Designing a minibinder against a fungal protein disulfide-isomerase

An arginine stands out at this site, sitting where a glycine-rich loop runs into a helix lined with tyrosines and isoleucines. The target is a protein disulfide-isomerase from Aspergillaceae, possibly a single domain of it. All structures and binding effects described here are computed, and none has been measured.

Target sequence: MRSLTPYLLSLTAAFATYTHAKDSNAVSLTQETFYDFISEHDLVLANFYAPWCRYSKALAPKFEKAATQLKKENIPLVKVDCTREEKLCSDFEIDAFPTLKVFRGPESHEPYDGGRRTDSIISYMRIISYITDEAISTGARADL

Starting binder, 73 residues: SDEDEERKTGKLFELLGEFIKNNEEDRKAYRRQKRHGEQEEEQFEERRFGRILAKIFQELMEILQRMWRRQRQ

Predicted starting complex, target first:
Amino acid sequence: MRSLTPYLLSLTAAFATYTHAKDSNAVSLTQETFYDFISEHDLVLANFYAPWCRYSKALAPKFEKAATQLKKENIPLVKVDCTREEKLCSDFEIDAFPTLKVFRGPESHEPYDGGRRTDSIISYMRIISYITDEAISTGARADL
Amino acid sequence: SDEDEERKTGKLFELLGEFIKNNEEDRKAYRRQKRHGEQEEEQFEERRFGRILAKIFQELMEILQRMWRRQRQ
């Protein structure tokens, strides 16, 4: 054993890889976990995507950055791989990738009508969250 | 309380300002892509922006109307 440097670099690389995967704050949901997750949160933004689609690939890093920031504000961002969750995506009539939808529980969803830049996602969801919180605290309808 | 409603209204205006600013940046990004023939990542649609603004404005007006009713009691 001449040097510990190769082992230290290997451990550092593994830690960095693990840390990056753990820092992914967009929650991957499946047929088995989606409805429970949506039911547990007042507001969720969902990215229905296909890994082979170039538009889905272009969106992914922007969505992850937004998810990291919005997690701090208790606004969960989630993602669904429609090549694996065909039934789930069919239930929501997903016919293009990526498709972004805003969920307010399992019975209420609507299209995301904002831009796809990280800052655009963040600003859109902050307004939606504010309006949702106001509706809940006053008992008013949470339509937006 | 009236103080709580004023604070909430101020926050909503701040958020609306950020949303409008980001929509303008999206429009600039779209125009840049179209000029250079690159249409990879940004989609921009004036009709979509108008729809969400109308919904936000409706919600803001309802909040303000509730505040005005409380002040007249």

That arginine is the target's Arg117, and the helix carries Tyr124, Ile127, Tyr130 and Ile131. The binder lays two helices, joined by a loop, against this surface. Each round changes the working design, meaning the best so far, and is compared with it.

1. R48N shortens an arginine on the binder's second helix that rests against the target's Asp113. Predicted binding is about the same, and the starting sequence stays. Asparagine still leans on Asp113, and the binder's Gln43 picks up the target's Arg116, so a positive charge seems dispensable here.

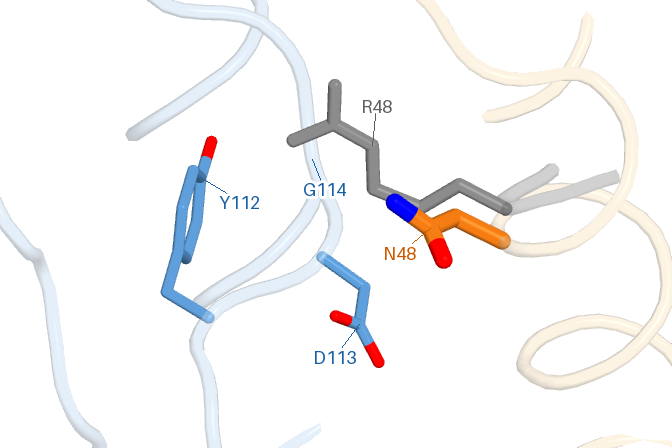
R48N beside the target's Tyr112, Asp113 and Gly114, with the old side chain gray, the new one orange and target residues blue. Only one of the repeated predictions is pictured each time, with dashes for its possible hydrogen bonds; the text goes by what most predictions agree on, which may be fewer bonds.

2. K8F replaces a first-helix lysine that makes a backbone hydrogen bond with the target's Tyr130 and a salt bridge with its Glu134. The variant underperforms in silico and is dropped. It has no reliable docked position. A phenyl ring offers neither charge nor a hydrogen-bond donor, which probably matters at this polar spot.

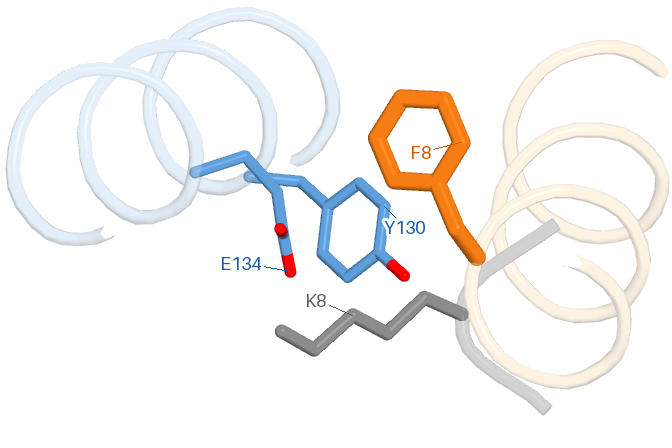
K8F with the target's Tyr130 and Glu134.

3. D26E adds a methylene to a first-helix aspartate that pairs with the target's Arg117 and hydrogen-bonds to its Ser120. The design ranks far lower, so aspartate stays. The binder can no longer be placed with confidence. Since the charge is unchanged, reach is the likely problem: the shorter side chain may hold its carboxylate just where both partners can use it.

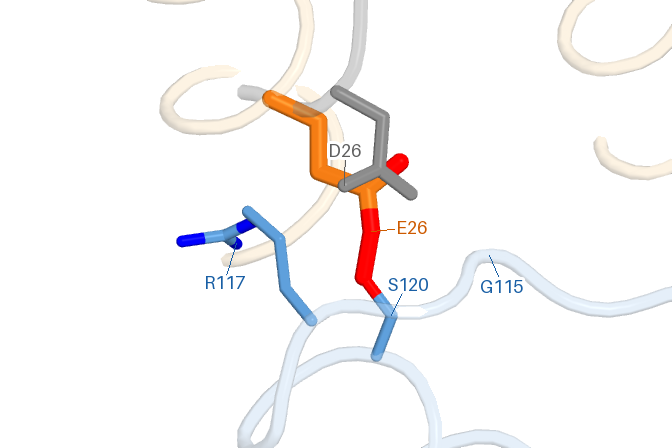
D26E near the target's Gly115, Arg117 and Ser120.

4. One turn away, N22Y replaces an asparagine that hydrogen-bonds to the target's Arg117 and Ser123 and lies against its Asp119. Predicted binding is weaker, and the swap is discarded. No dependable pose emerges, perhaps because the ring is too bulky for a niche that suits a small amide.

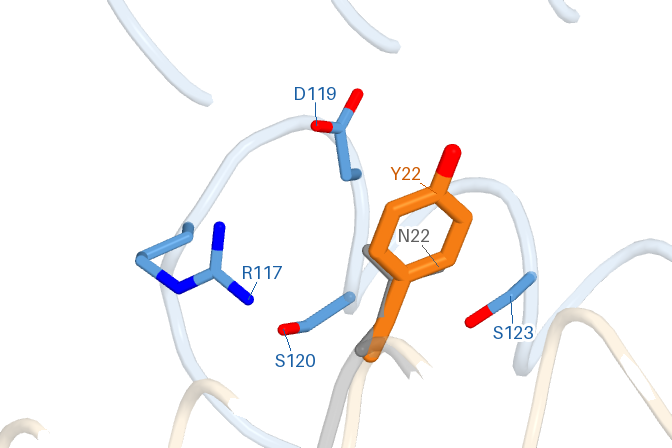
N22Y among the target's Arg117, Asp119, Ser120 and Ser123.

5. N22R puts arginine in place of that same hydrogen-bonding asparagine. The modelled interface deteriorates, and asparagine is retained. Again the docking is uncertain. Arginine might pair with the target's Asp119, but it would also crowd Arg117 with like charge; taken with tyrosine, it suggests little room for a large residue.

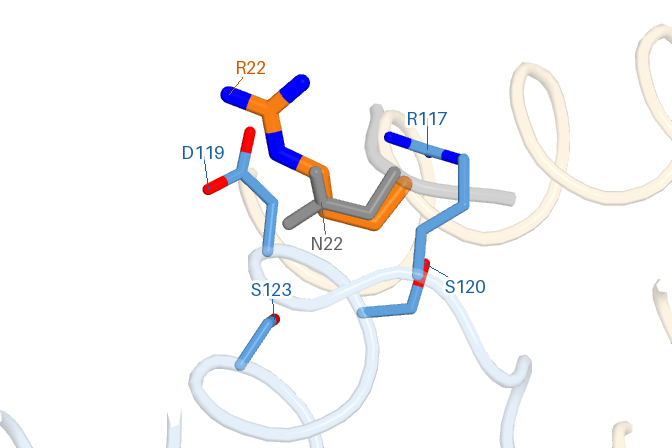
N22R with the target's Arg117, Asp119, Ser120 and Ser123.

6. K55A removes a second-helix lysine that forms a salt bridge with the target's Glu110. The ranking hardly moves, and the working design stands. Alanine finds no lasting partner, the binder shifts, and its Lys8 loses the hydrogen bond to the target's Tyr130. The bridge appears to be expendable at this stage.

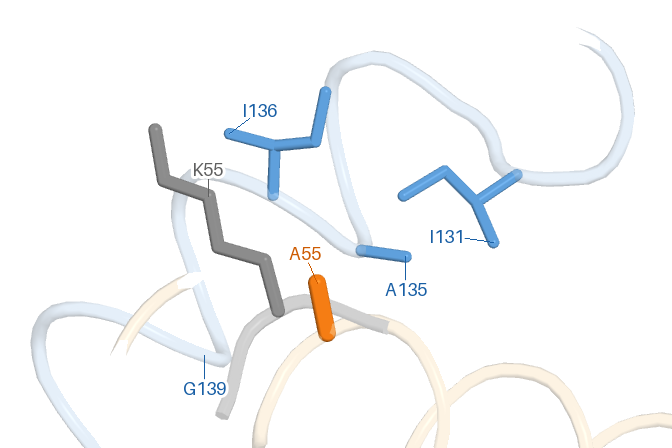
K55A, with the old binder laid onto the new pose, near the target's Ile131, Ala135, Ile136 and Gly139.

7. F19Y adds a hydroxyl to a first-helix ring that sits against the target's Tyr124 and Ile127. It performs about equally in silico and is not adopted. Tyrosine keeps only the Tyr124 contact. Elsewhere the binder's Glu42 reaches the target's Arg116, while its Lys8 lets go of the bond to Tyr130. Either ring seems acceptable.

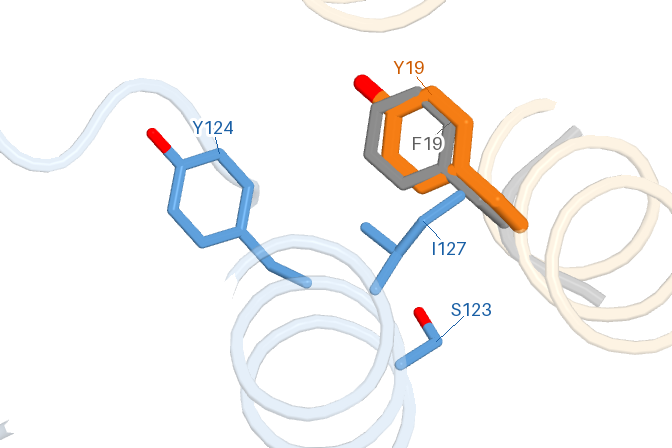
F19Y against the target's Ser123, Tyr124 and Ile127.

8. E59R reverses the charge of a second-helix glutamate lying on the target's Ile131. Predicted binding is essentially unchanged, so glutamate stays. Arginine lies on the same isoleucine, though the binder's Phe19 slips off the target's Ile127. The contact presumably uses the aliphatic stem, whatever the charge at the tip.

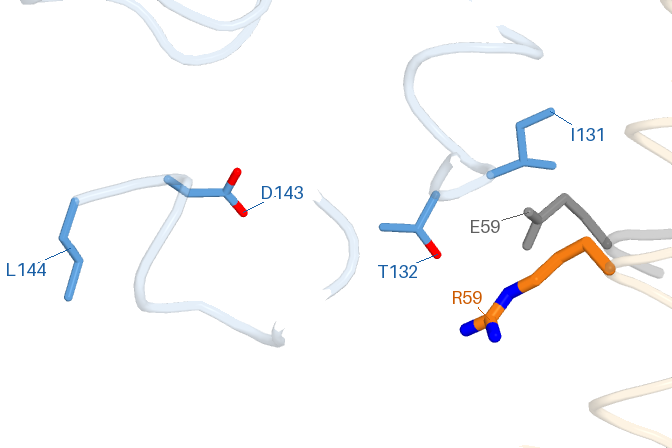
E59R near the target's Ile131, Thr132, Asp143 and Leu144.

9. A29E puts an acid at a first-helix position with no persistent target contact. The variant outperforms the start in silico by a wide margin and becomes the working design. Glu29 makes no steady contact either, but the pose shifts and the binder's loop engages: Glu40 meets the target's Ala58 and forms a salt bridge with its Lys62, while Glu41 lies against the target's Arg116. The effect looks indirect, and the contacts do not reveal how it arises.

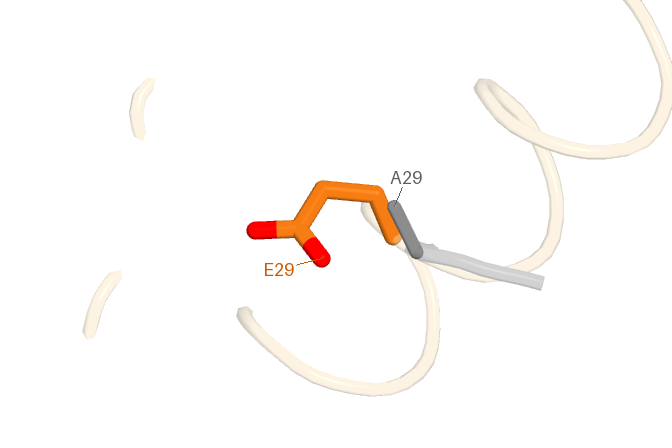
A29E, with no target residue close enough to draw.

10. K8G, D26W and K55I come together. The binder's Lys8 touches and hydrogen-bonds to the target's Tyr130, its Asp26 holds Arg117 and Ser120, and its Lys55 pairs with Glu110. Predicted binding is much weaker, and all three are rejected. No trustworthy pose remains. The blame cannot be divided, although the earlier sensitivity of positions 8 and 26 makes them the likelier suspects.

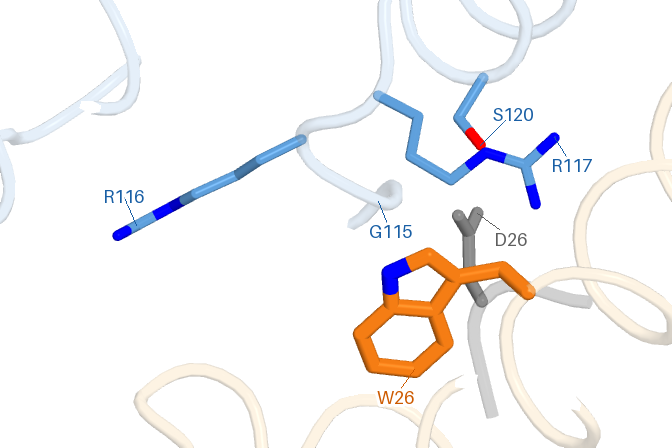
D26W with the target's Gly115, Arg116, Arg117 and Ser120.

11. L16E, Q39N and R51L alter a first-helix leucine with no steady contact, a loop glutamine grazing the target's Arg54 and Tyr55, and a second-helix arginine paired with its Asp113. The combination ranks lower and is set aside. Glu16 and Asn39 have no lasting partners, and Leu51 only brushes Asp113. The binder's Glu18 gains a bridge to the target's Arg126, while its Glu62 loses one to Arg141. Lost ion pairs may contribute, but no swap is isolated.

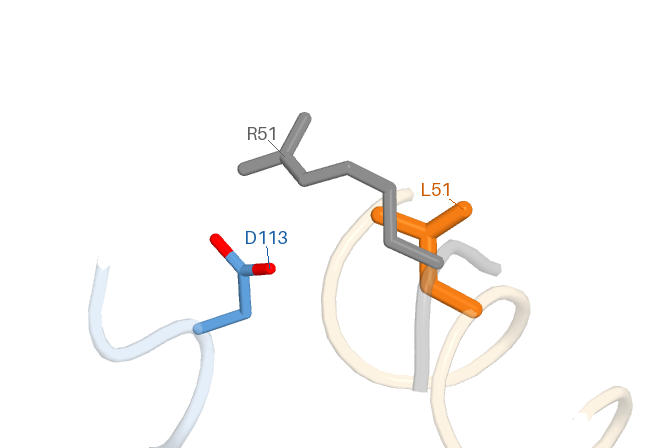
R51L beside the target's Asp113.

12. E25I replaces a first-helix glutamate that only skims the target's Arg117. The modelled interface improves, and the swap joins the working design. Isoleucine settles against Arg117, plausibly covering its hydrocarbon stem while the binder's Asp26 handles the charge. The pose also shifts: the binder's Leu16 reaches the target's Ile127, and its Arg48 and Lys55 hydrogen-bond to the Asp113 backbone and Tyr124 respectively. Some contacts lapse, including the bridge from the binder's Arg51 to Asp113.

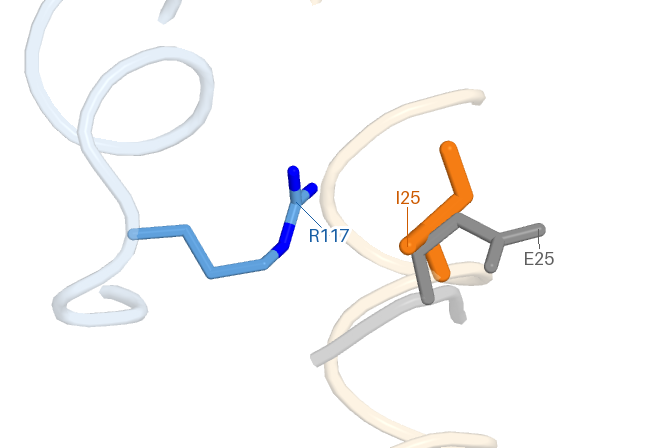
E25I next to the target's Arg117.

13. I56T changes a second-helix isoleucine nestled against the target's Tyr124 and Ile127. It underperforms in silico, so isoleucine stays. Threonine scarcely reaches Ile127, and the binder's Lys55 loses its bond to Tyr124, although its Phe19 regains Ile127. A smaller, polar side chain probably covers this hydrophobic patch poorly.

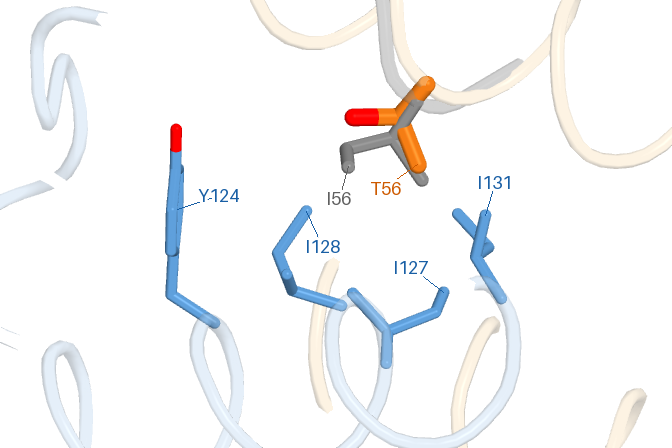
I56T facing the target's Tyr124, Ile127, Ile128 and Ile131.

14. L16M, I25L and R48F are tried together. The binder's Leu16 touches the target's Ile127, its Ile25 touches Arg117, and its Arg48 hydrogen-bonds to the backbone of Asp113 and Gly114, close to the like-charged Arg116. Predicted binding is weaker, and none is kept. In a shifted pose, Met16 loses contact, Leu25 stays on Arg117, and Phe48 rests on Gly114 without those bonds. Hydrogen bonds to the target's Ser123 and Tyr124 also go. Lost polar contacts could be responsible, but the swaps cannot be separated.

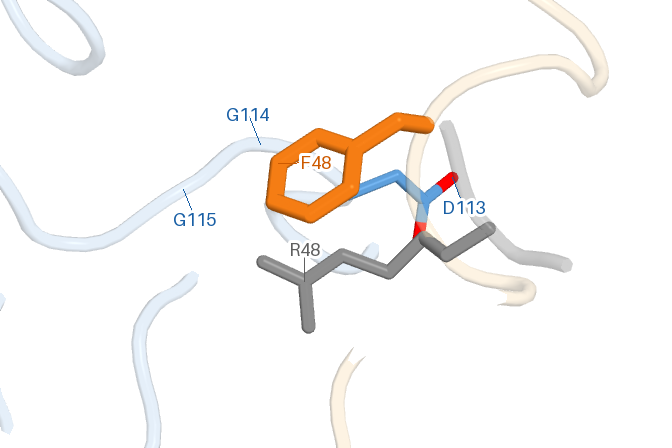
R48F, with the old binder laid onto the new pose, near the target's Asp113, Gly114 and Gly115.

15. Q39E charges the loop glutamine that lightly touches the target's Arg54 and Tyr55. The modelled interface deteriorates sharply, and glutamine is retained. Glutamate does form a salt bridge with Arg54 and a hydrogen bond with Tyr55. However, the pose shifts, the binder's Glu41 loses the target's Arg116, and its Arg48 loses the bond to the Asp113 backbone. An attractive local pair apparently comes at the cost of the wider fit.

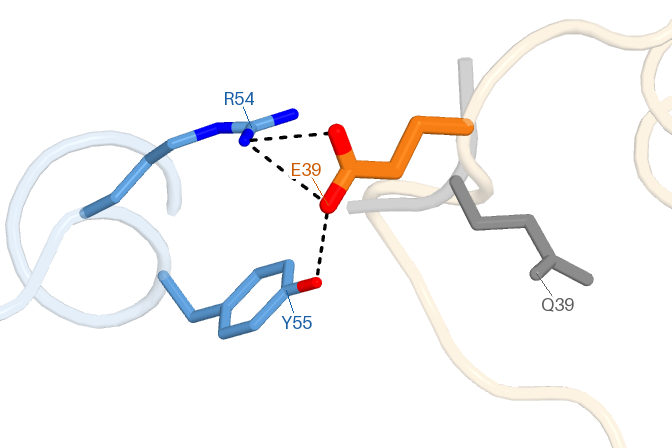
Q39E with the target's Arg54 and Tyr55.

16. E42M replaces a loop glutamate resting on the target's Tyr55. It ranks about level and is not carried forward. Methionine rests on the same ring, suggesting that this contact needs no charge. Elsewhere, the binder gains a contact with the target's Ile128 and loses others with Asp113 and Tyr130.

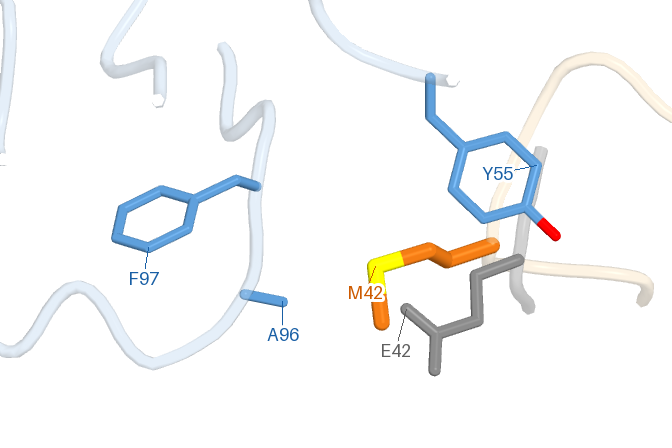
E42M near the target's Tyr55, Ala96 and Phe97.

17. I52T, E59A and E62R all fall on the binder's second helix, where Ile52 touches the target's Asp113 and Tyr124, Glu59 touches Ile131, and Glu62 has no steady partner. Predicted binding is stronger, and all three enter the working design. Thr52 keeps Tyr124, Ala59 just brushes Ile131, and Arg62 grazes Ile131 and Leu144. The binder's Phe19 moves from Tyr124 to Ile127, amid other small exchanges. Removing two acids might suit a surface bearing the target's Glu110 and Glu134, but the contacts give no clear explanation and no swap can take the credit.

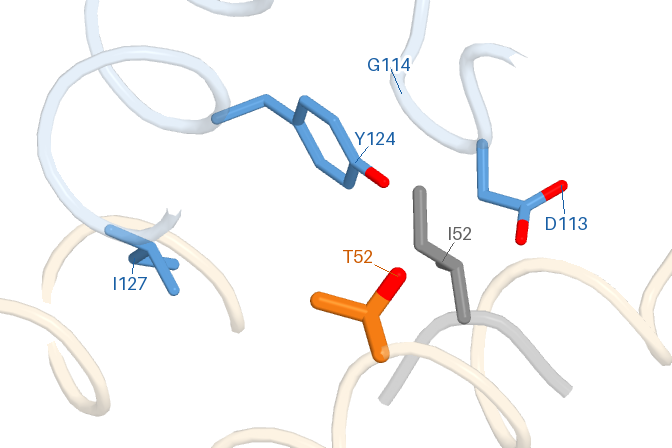
I52T among the target's Asp113, Gly114, Tyr124 and Ile127.

18. E45A trims a loop glutamate that has no lasting contact with the target. The variant ranks lower, so glutamate stays. Alanine finds no partner either, yet the binder's Glu40 loses the target's Ala58 and Lys62, and its Glu41 loses Arg116. Glu45 may help hold the loop in shape or keep it acidic enough for these basic partners.

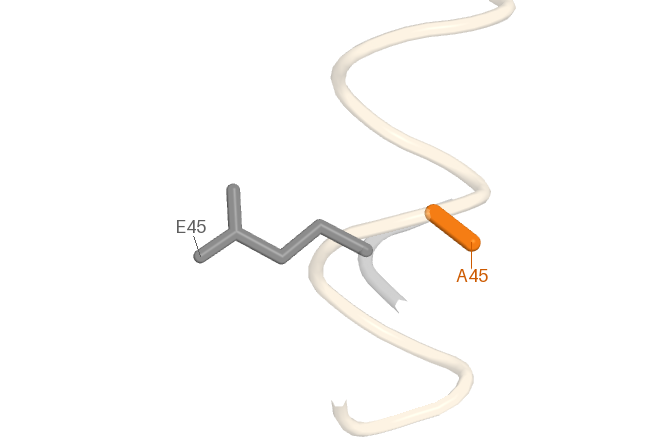
E45A, with no target residue near enough to show.

The best design is the one from round 17, carrying E25I, A29E, I52T, E59A and E62R. It ranks far higher than the start, and its interface is predicted with confidence.

Final sequence: SDEDEERKTGKLFELLGEFIKNNEIDRKEYRRQKRHGEQEEEQFEERRFGRTLAKIFQALMRILQRMWRRQRQ

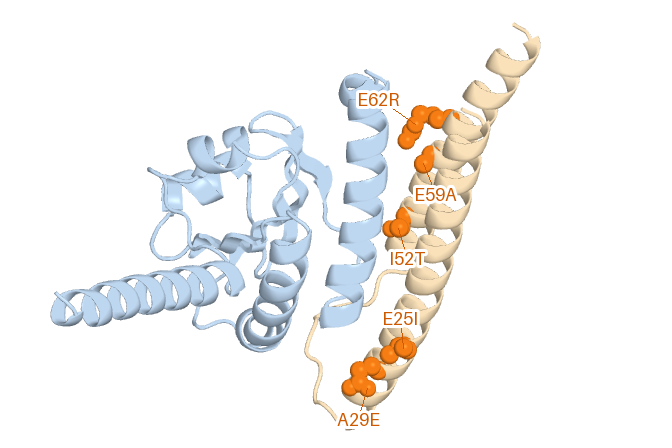
The final complex, with the target pale blue, the binder pale orange and side chains that differ from the start as orange spheres.

The predictions favor a closely fitted group of binder residues around the target's Arg117: a small amide at 22, a short acid at 26, and isoleucine at 25 to lie against the arginine. Along the target's helix, they favor lysine at binder position 8 beside Tyr130, an aromatic ring at 19, and a hydrophobic residue at 56 on Ile127. The binder's Lys11, Leu12 and Leu15 also cover Tyr130, and its Arg66 pairs with Glu134, though these positions remain untested.

The models also favor a binder loop that brings Glu40 to the target's Lys62 and Glu41 to its Arg116, apparently supported by glutamates at 29 and 45 that make no steady target contact themselves. Binder positions 42, 48, 55 and 59 each tolerate the single swap tried. What the predictions argue against is bulk at 22, extra length at 26, a phenyl ring at 8, a small polar residue at 56, and an acid at 39, whose new salt bridge comes with a poorer overall fit.